Student: How can a nanobody grip a strand-rich surface where nonpolar side chains, which favor burial, lie among charged ones, which need water or a partner? My target is a bacterial ribosomal subunit interface protein.

Target: MEITFFHKNLTKAEESSFVEYVETKREMITNLLKTFPENATLMRANIEKFEKHDAYEVELAVIMPTKQVVAKEASHMITKAVDLAKDRLVSQIKKHIALMRRERKHKSVRERKEVGIKEEVLF

Starting nanobody: EVQLVESGGGLVQPGGSLTLSCAASGFTFSTYMMAWYRQAPGKKRELVAAITPSGKAVYMDSVKGRFTISRDNAKNSVYLQMNSLRAEDTAVYYCAREGEGTPRFDSWGQGTLVTVSS

The predicted pose of the binder on its target:
């Protein structure tokens, strides 16, 4: 899974800290997405520093073949903002994958019943 | 000012092909993720494909294997090659750029209509 990075108003040291810490989450997120083909997912990691509040806002996104999920969190610490955004992102991925499994099972059963008897489905 | 101008839409037969283009201006094109979205009548706008600054592409399942997204950073342009078109591909297609400081797509063109019909 490719991870792309965006930063705004960060020093080089802060940028390096952000990139390094997000990279520590790569394997766990990649494992959640292994139901998809290896080259079918992307992750984007964005950070902006708001100097007025001395805070970092982190926004993480994952694009899956079936959905995009996004999570945004803020903290005075880069690592905390990343952890909060990562936890929210992971929750959304797990929910989406669970819904996909439920929908696939339901659609398969319905299609078998309908194929056997329906002529009025001519659209 | 950010401007995205789509072109290349039209009427095409099922099984046909069409290439959409998006001309971008007003920002450093080469550093932004770009995407194509579409909106069919009575439906929500949906992602079709996205492409990273480095040229890595991802596709929604509904179009994978039939559509190809590409970019030309020298021409500030994004393309969507659409092959094996189906009636369900009928929609207004929008070029989109990721937002400033956010991975959400929040800058849009006016769209180009693609109609797939006999």
């Amino acid at each position: 899974m490719e991870i792309t990075f965006f930063h705004k108003n960060l020093t080089k040291a802060e940028e390096s800290s952000f990139v390094e810490y997000v990279e520590t989450k790569r394997e766990m997120i990649t494992n959640l997405l292994k139901t998809f083909p290896e080259n079918a997912t992307l992750m984007r990691a964005n950070i902006e520093k708001f100097e007025k509040h001395d805070a970092y806002e982190v926004e993480l996104a994952v694009i899956m073949p079936t959905k995009q999920v996004v999570a945004k969190e803020a903290s005075h610490m880069i690592t905390k903002a990343v952890d909060l955004a990562k936890d929210r992102l992971v929750s959304q991925i797990k929910k989406h994958i669970a819904l996909m499994r439920r929908e696939r099972k339901h659609k398969s059963v319905r299609e078998r019943k309908e194929v056997g008897i329906k002529e009025e489905v001519l659209f | 000012e950010v401007q995205l101008v789509e072109s290349g839409g039209g009427l095409v037969q099922p099984g046909g092909s069409l290439t959409l283009s998006c001309a971008a201006s007003g920002f450093t094109f080469s550093t932004y993720m770009m995407a194509w979205y579409r909106q069919a009548p009575g439906k929500k706008r949906e992602l079709v494909a996205a492409i990273t600054p480095s040229g890595k592409a991802v596709y929604m399942d509904s179009v994978k294997g039939r559509f190809t997204i590409s970019r030309d950073n020298a021409k500030n342009s994004v393309y969507l090659q659409m092959n094996s078109l189906r009636a369900e591909d009928t929609a207004v297609y929008y070029c989109a750029r990721e937002g400033e400081g956010t991975p959400r797509f929040d800058s849009w063109g006016q769209g180009t209509l693609v109609t797939v019909s006999s």

Tutor: It has to match both shape and charge. All structures and binding effects here are computed, with none measured in a laboratory. Numbering runs sequentially along each chain, without an antibody scheme.

Student: What about changing the binder's Val58 to Ile in CDR2 and Pro103 to Leu in CDR3?

Tutor: Val58 rests against target Ala40, Thr41, Leu42 and Ile63, and Pro103 against target Arg44, Asn46, Glu59 and Ala61. The pair comes out behind in the prediction, so the starting design remains the incumbent, our best so far. No reliable pose emerges. Either larger side chain might crowd the interface.

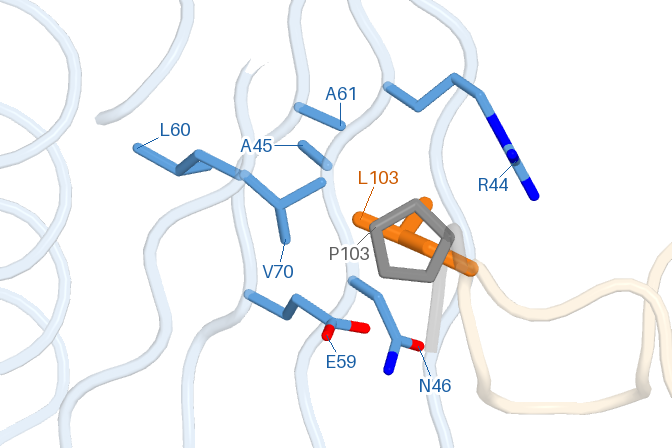
Pro103 to Leu near target Arg44, Asn46 and Glu59, with the old side chain gray, the new one orange and target residues blue. Only one of the repeated predictions is pictured each time, with dashes for its possible hydrogen bonds; the discussion ignores those that don't recur across predictions.

Student: And Thr52 to Met with Tyr59 to Ile, both in CDR2?

Tutor: Thr52 contacts target Thr4 and Leu42, while Tyr59 grazes target Pro65. Predicted affinity falls. The variant cannot be placed with confidence; methionine may be too long, but this round cannot separate the substitutions.

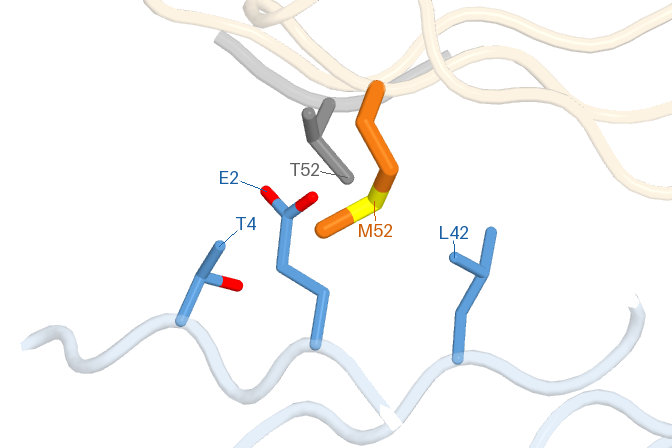
Thr52 to Met, with target Glu2, Thr4 and Leu42.

Student: What does Glu98 to Asp do in CDR3?

Tutor: Glu98 lies against target Arg44 and forms a salt bridge with it. The variant is predicted to bind far more tightly and becomes the incumbent. Asp98 keeps the bridge. Binder Tyr32 now meets target Phe6, and binder Leu47 meets target Ile63 and Gln68, while binder Pro103 leaves target Arg44, Asn46 and Glu59. Holding the same charge on a side chain one carbon shorter probably lets the surfaces settle together differently.

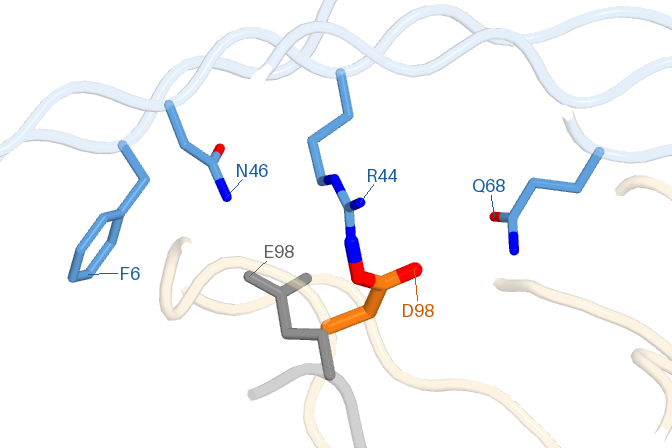
Glu98 to Asp, with target Phe6, Arg44, Asn46 and Gln68.

Student: How about Tyr32 to Asp in CDR1?

Tutor: Tyr32 leans on target Phe6. Predicted affinity is about the same, and the incumbent stays. Asp32 only brushes that ring, suggesting that the aromatic contact contributes little.

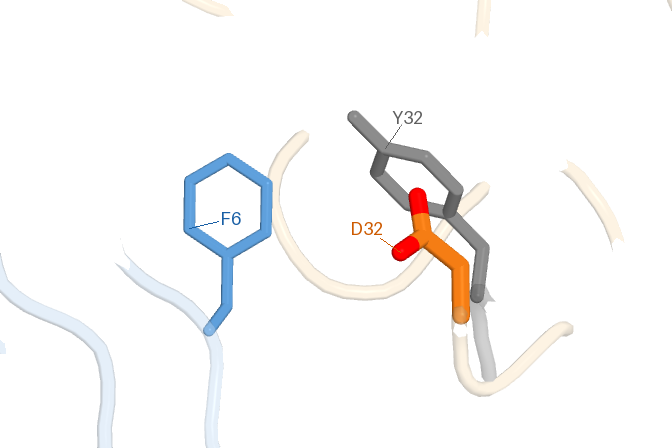
Tyr32 to Asp beside target Phe6.

Student: Suppose we change Asp98 to Gln and Gly99 to Met?

Tutor: Asp98 pairs with target Arg44, and its CDR3 neighbor Gly99 makes a backbone hydrogen bond to target Asn46. The calculation strongly disfavors this variant and finds no dependable pose. Losing the charge could be responsible, as could replacing a small, flexible glycine.

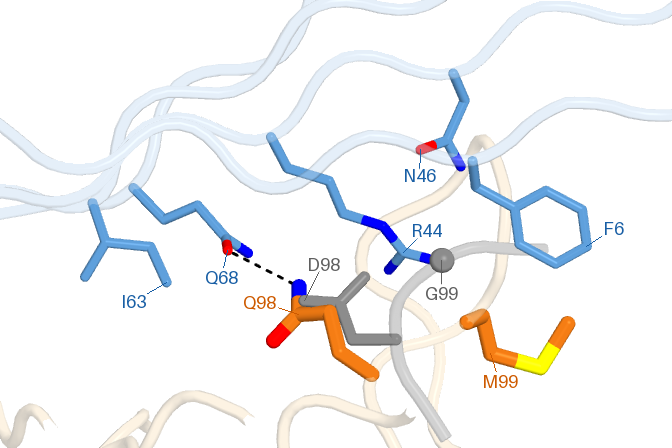
Asp98 to Gln and Gly99 to Met, with target Phe6, Arg44 and Asn46.

Student: What happens with Val58 to Lys?

Tutor: In the incumbent, Val58 sits against target Leu42 and Ile63. Predicted affinity falls sharply. There is no trustworthy pose to inspect, but a long, charged side chain probably suits this nonpolar patch poorly.

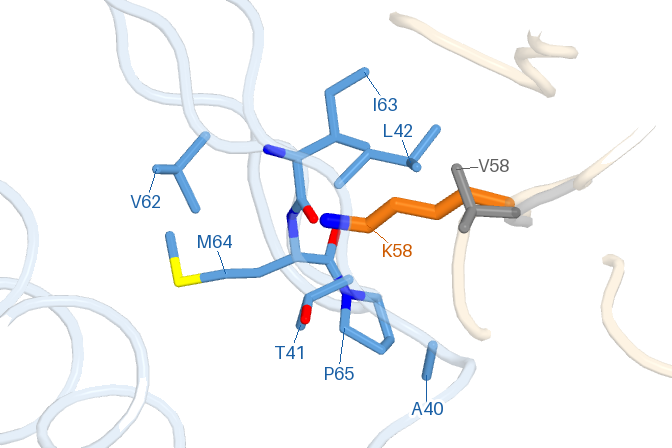
Val58 to Lys laid onto the earlier design's pose, near target Leu42 and Ile63.

Student: And Asp98 to His together with Gly99 to Glu?

Tutor: These again alter the salt bridge to target Arg44 and the backbone bond to target Asn46. The variant comes out far behind in the prediction. His98 makes a backbone hydrogen bond to target Arg44, touches target Ile63 and hydrogen-bonds to target Gln68. Glu99 lies against the arginine without restoring the bridge. Apparently an acid next door cannot stand in for Asp98, though losing glycine may also matter.

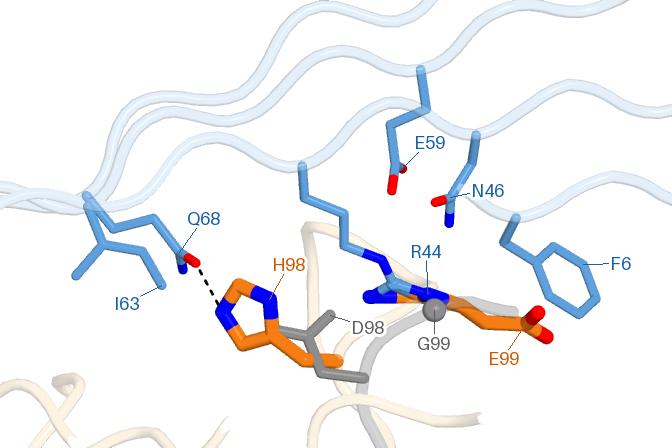
Asp98 to His and Gly99 to Glu, with target Arg44, Ile63 and Gln68.

Student: What of Met33 to Glu in CDR1, with Thr52 to Leu?

Tutor: Met33 touches target Leu42, Arg44 and Ile63. Thr52 contacts target Thr4 and Leu42 and here hydrogen-bonds to target Glu2. The pair is predicted to bind much more weakly, and its placement is uncertain. Glutamate may bury a charge beside nonpolar groups, and leucine has no hydroxyl for that hydrogen bond. Either could hurt.

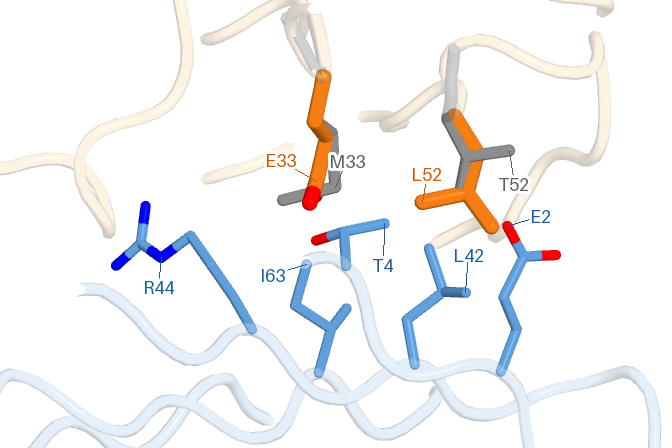
Met33 to Glu and Thr52 to Leu laid onto the earlier design's pose, near target Glu2, Leu42 and Arg44.

Student: How does Thr52 to Asn fare alone?

Tutor: Threonine's partners are still target Glu2, Thr4 and Leu42. The prediction is roughly level, so Thr52 stays. Asn52 keeps the hydrogen bond to target Glu2 but loses the packing. Elsewhere, binder Lys56 gains a hydrogen bond to target Asn39, and binder Gly99 a backbone bond to target Arg44, while binder Asp98 loses its packing against that arginine. These changes may cancel.

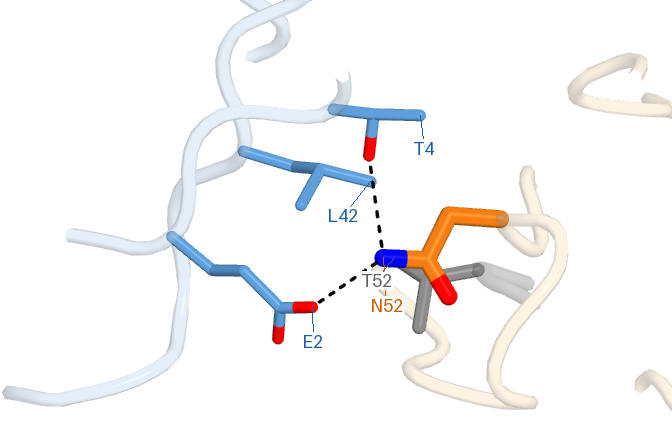
Thr52 to Asn, with target Glu2, Thr4 and Leu42.

Student: What about Lys56 to Phe in CDR2 and Glu100 to Asp in CDR3?

Tutor: Lys56 lies along target Glu2 and Asn39 and hydrogen-bonds to the backbone of target Thr41. Glu100 skims target Phe6 and Asn46. Predicted affinity rises, and both substitutions join Asp98 in the incumbent. Phe56 still contacts target Glu2 and Asn39 and also reaches Leu42, although binder Ser54 loses its hydrogen bond to target Glu2. Asp100 remains peripheral. The ring's added nonpolar contact is the likelier cause, but no variant isolates it.

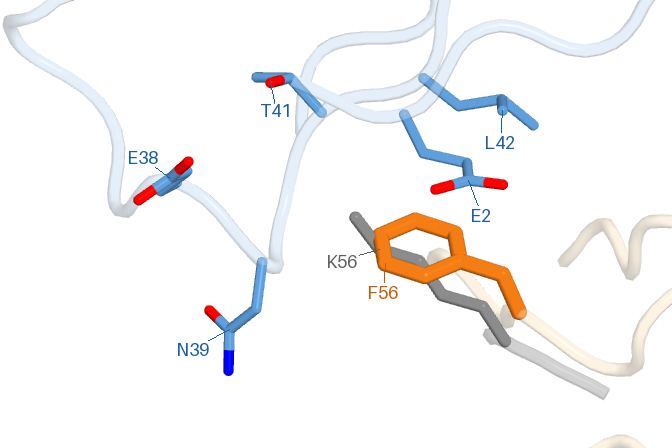
Lys56 to Phe, with target Glu2, Asn39, Thr41 and Leu42.

Student: And Gly101 to Asn in CDR3?

Tutor: Gly101 hardly reaches target Asn46 and Glu59. The calculation has no clear preference, so the incumbent stands. Asn101 hydrogen-bonds to target Glu57, binder Gly99 gains a backbone bond to target Asn46, and binder Asp98 is no longer near the like charge of target Glu59. The cost of stripping water from polar groups may offset these gains.

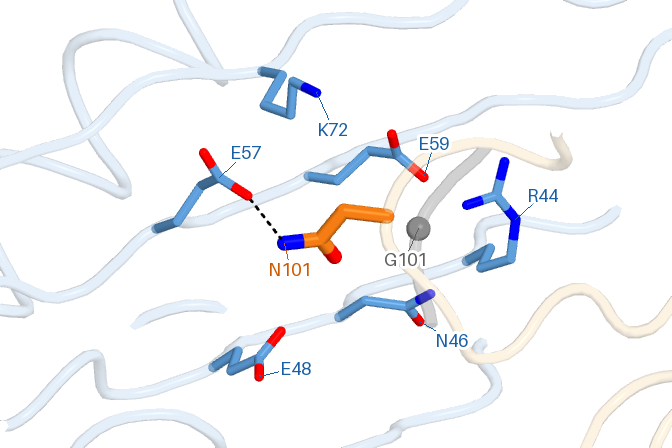
Gly101 to Asn, with target Asn46, Glu57 and Glu59.

Student: What if we combine Tyr59 to Asp with Gly101 to Tyr?

Tutor: Both old residues make only glancing contact, Tyr59 with target Pro65 and Gly101 with target Asn46 and Glu59. The combination is disfavored by the calculation. Both replacements stay marginal. Binder Val58 trades target Ile63 for Ala40, while binder Met33 gains target Leu42 and binder Met60 gains target Thr66. These contacts do not clearly explain the decline.

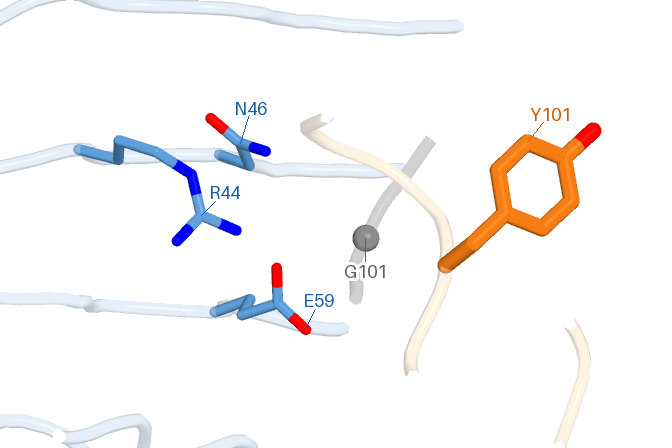
Gly101 to Tyr, with target Arg44, Asn46 and Glu59.

Student: How does Met33 to His do?

Tutor: Met33 now rests on target Arg44. This variant is predicted to bind far more weakly. The nanobody adopts a different pose, with His33 against target Met77, Thr79 and Lys80 and hydrogen-bonded to target Thr79 and Asp83. A rigid, polar ring may fit the original site less well than flexible methionine.

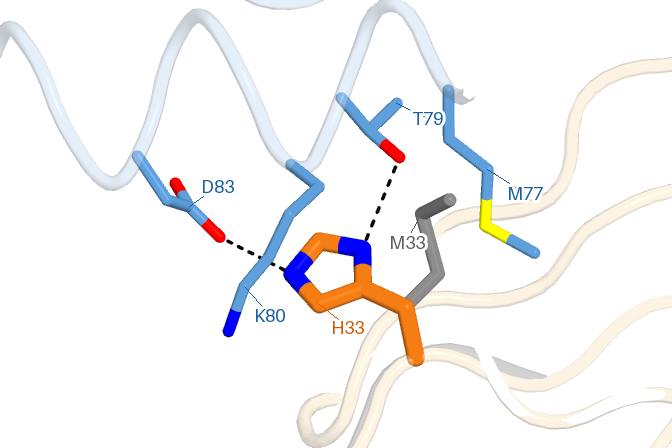
Met33 to His, with the old binder laid onto the new pose near target Met77, Thr79, Lys80 and Asp83.

Student: And Val58 to Tyr with Asp100 to Ala?

Tutor: Val58 nestles against target Thr41, Leu42 and Ile63, whereas Asp100 just brushes target Phe6 and Asn46. The pair comes out far behind in the prediction, without a settled pose. Tyrosine's bulk is the main suspect, though the alanine cannot be cleared.

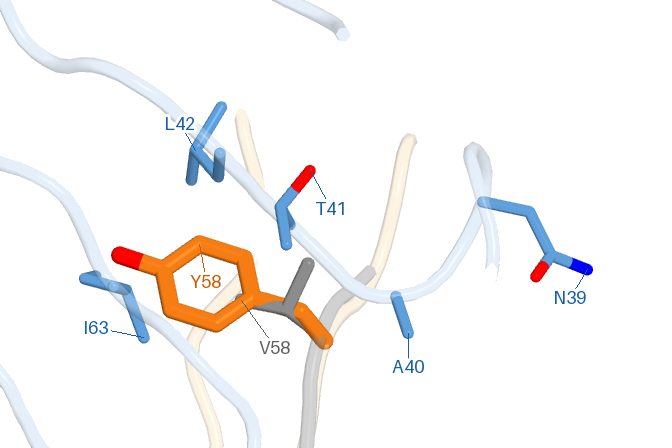
Val58 to Tyr laid onto the earlier design's pose, near target Thr41, Leu42 and Ile63.

Student: What about Val58 to Leu by itself?

Tutor: Valine occupies that same patch of target Thr41, Leu42 and Ile63. Predicted affinity falls steeply, and no convincing pose appears. Leucine is also nonpolar, but it is longer and branches farther from the backbone, so shape seems to matter here as well as greasiness.

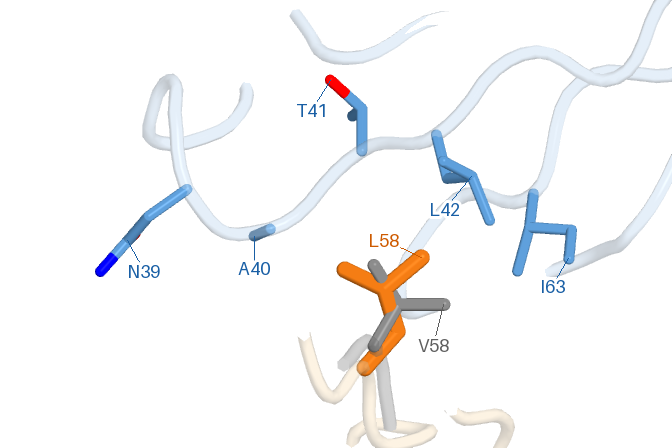
Val58 to Leu, with target Thr41, Leu42 and Ile63.

Student: What does Ala57 to Thr do in CDR2?

Tutor: Ala57 scarcely meets target Asn39. Predicted affinity is essentially unchanged, and alanine stays. Thr57 is equally marginal, which probably explains the tolerance, although binder Met33 picks up target Leu42.

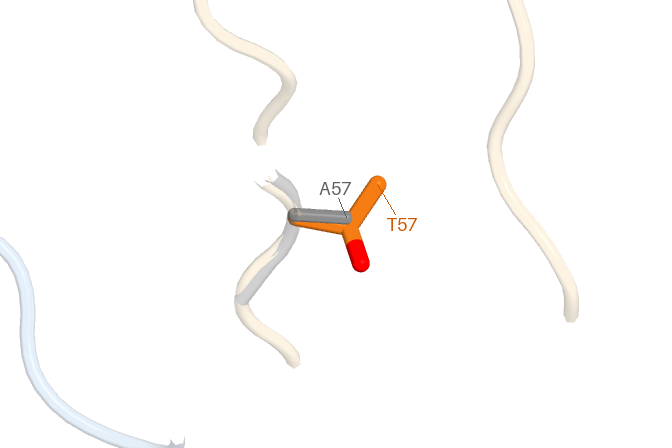
Ala57 to Thr, with no target residue close enough to be drawn.

Student: And Gly99 to Asp with Gly101 to Ser?

Tutor: Gly99 lightly touches target Phe6 and Asn46, and Gly101 grazes target Asn46 and Glu59. The variant is predicted to bind more weakly. Asp99 makes a backbone hydrogen bond to target Asn46, while Ser101 only skims target Arg44, Glu59 and Lys72. The contacts offer no clear cause; the loop may need glycine's flexibility, or the added acid may be unwelcome.

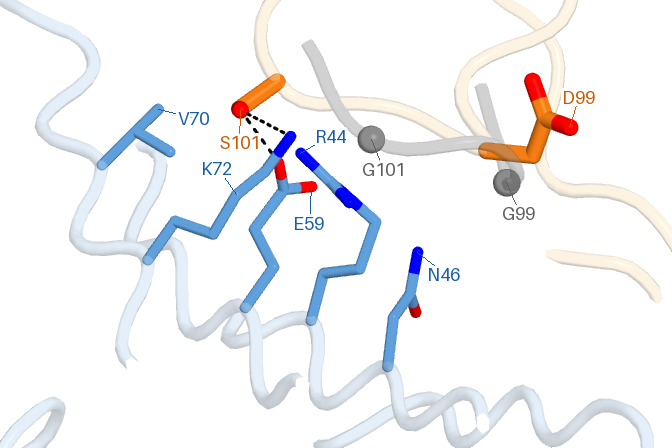
Gly99 to Asp and Gly101 to Ser, with the old binder laid onto the new pose near target Arg44, Asn46 and Glu59.

Student: Which design is best overall?

Tutor: The one carrying Lys56 to Phe, Glu98 to Asp and Glu100 to Asp. It is predicted to bind far more tightly than the start, with a confidently modelled interface.

Final nanobody: EVQLVESGGGLVQPGGSLTLSCAASGFTFSTYMMAWYRQAPGKKRELVAAITPSGFAVYMDSVKGRFTISRDNAKNSVYLQMNSLRAEDTAVYYCARDGDGTPRFDSWGQGTLVTVSS

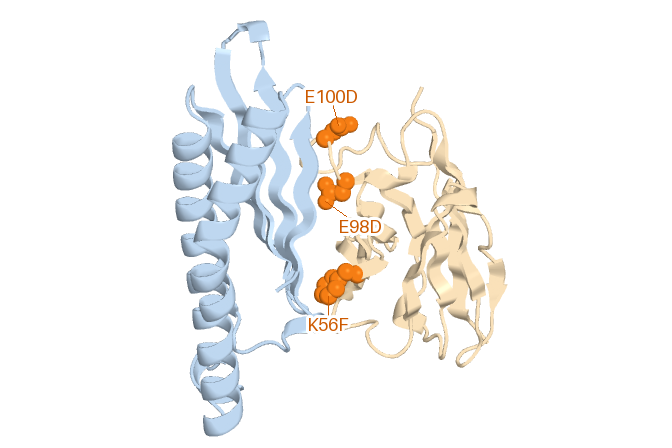
The final complex, with the target pale blue, the binder pale orange and side chains that differ from the start as orange spheres.

Student: So what does this target want from a binder?

Tutor: The predictions favor a short acid at binder position 98, paired with target Arg44, and flexible Met33 against that same arginine. They favor compact Val58 on target Leu42 and Ile63, a small polar residue at binder position 52, and probably an aromatic ring at 56 reaching target Leu42.

The modelled framework adds contacts that no round tests: binder Tyr37 and Leu47 meet target Gln68, and binder Met60 and Asp61 meet target Pro65. Binder positions 32, 57 and 101 each tolerate a substitution without clear gain.

The calculations argue against larger or charged residues at binder position 58 and histidine at 33. Judging only from paired substitutions, they also disfavor removing the acid at 98, replacing Gly99, or putting a larger nonpolar side chain at 52.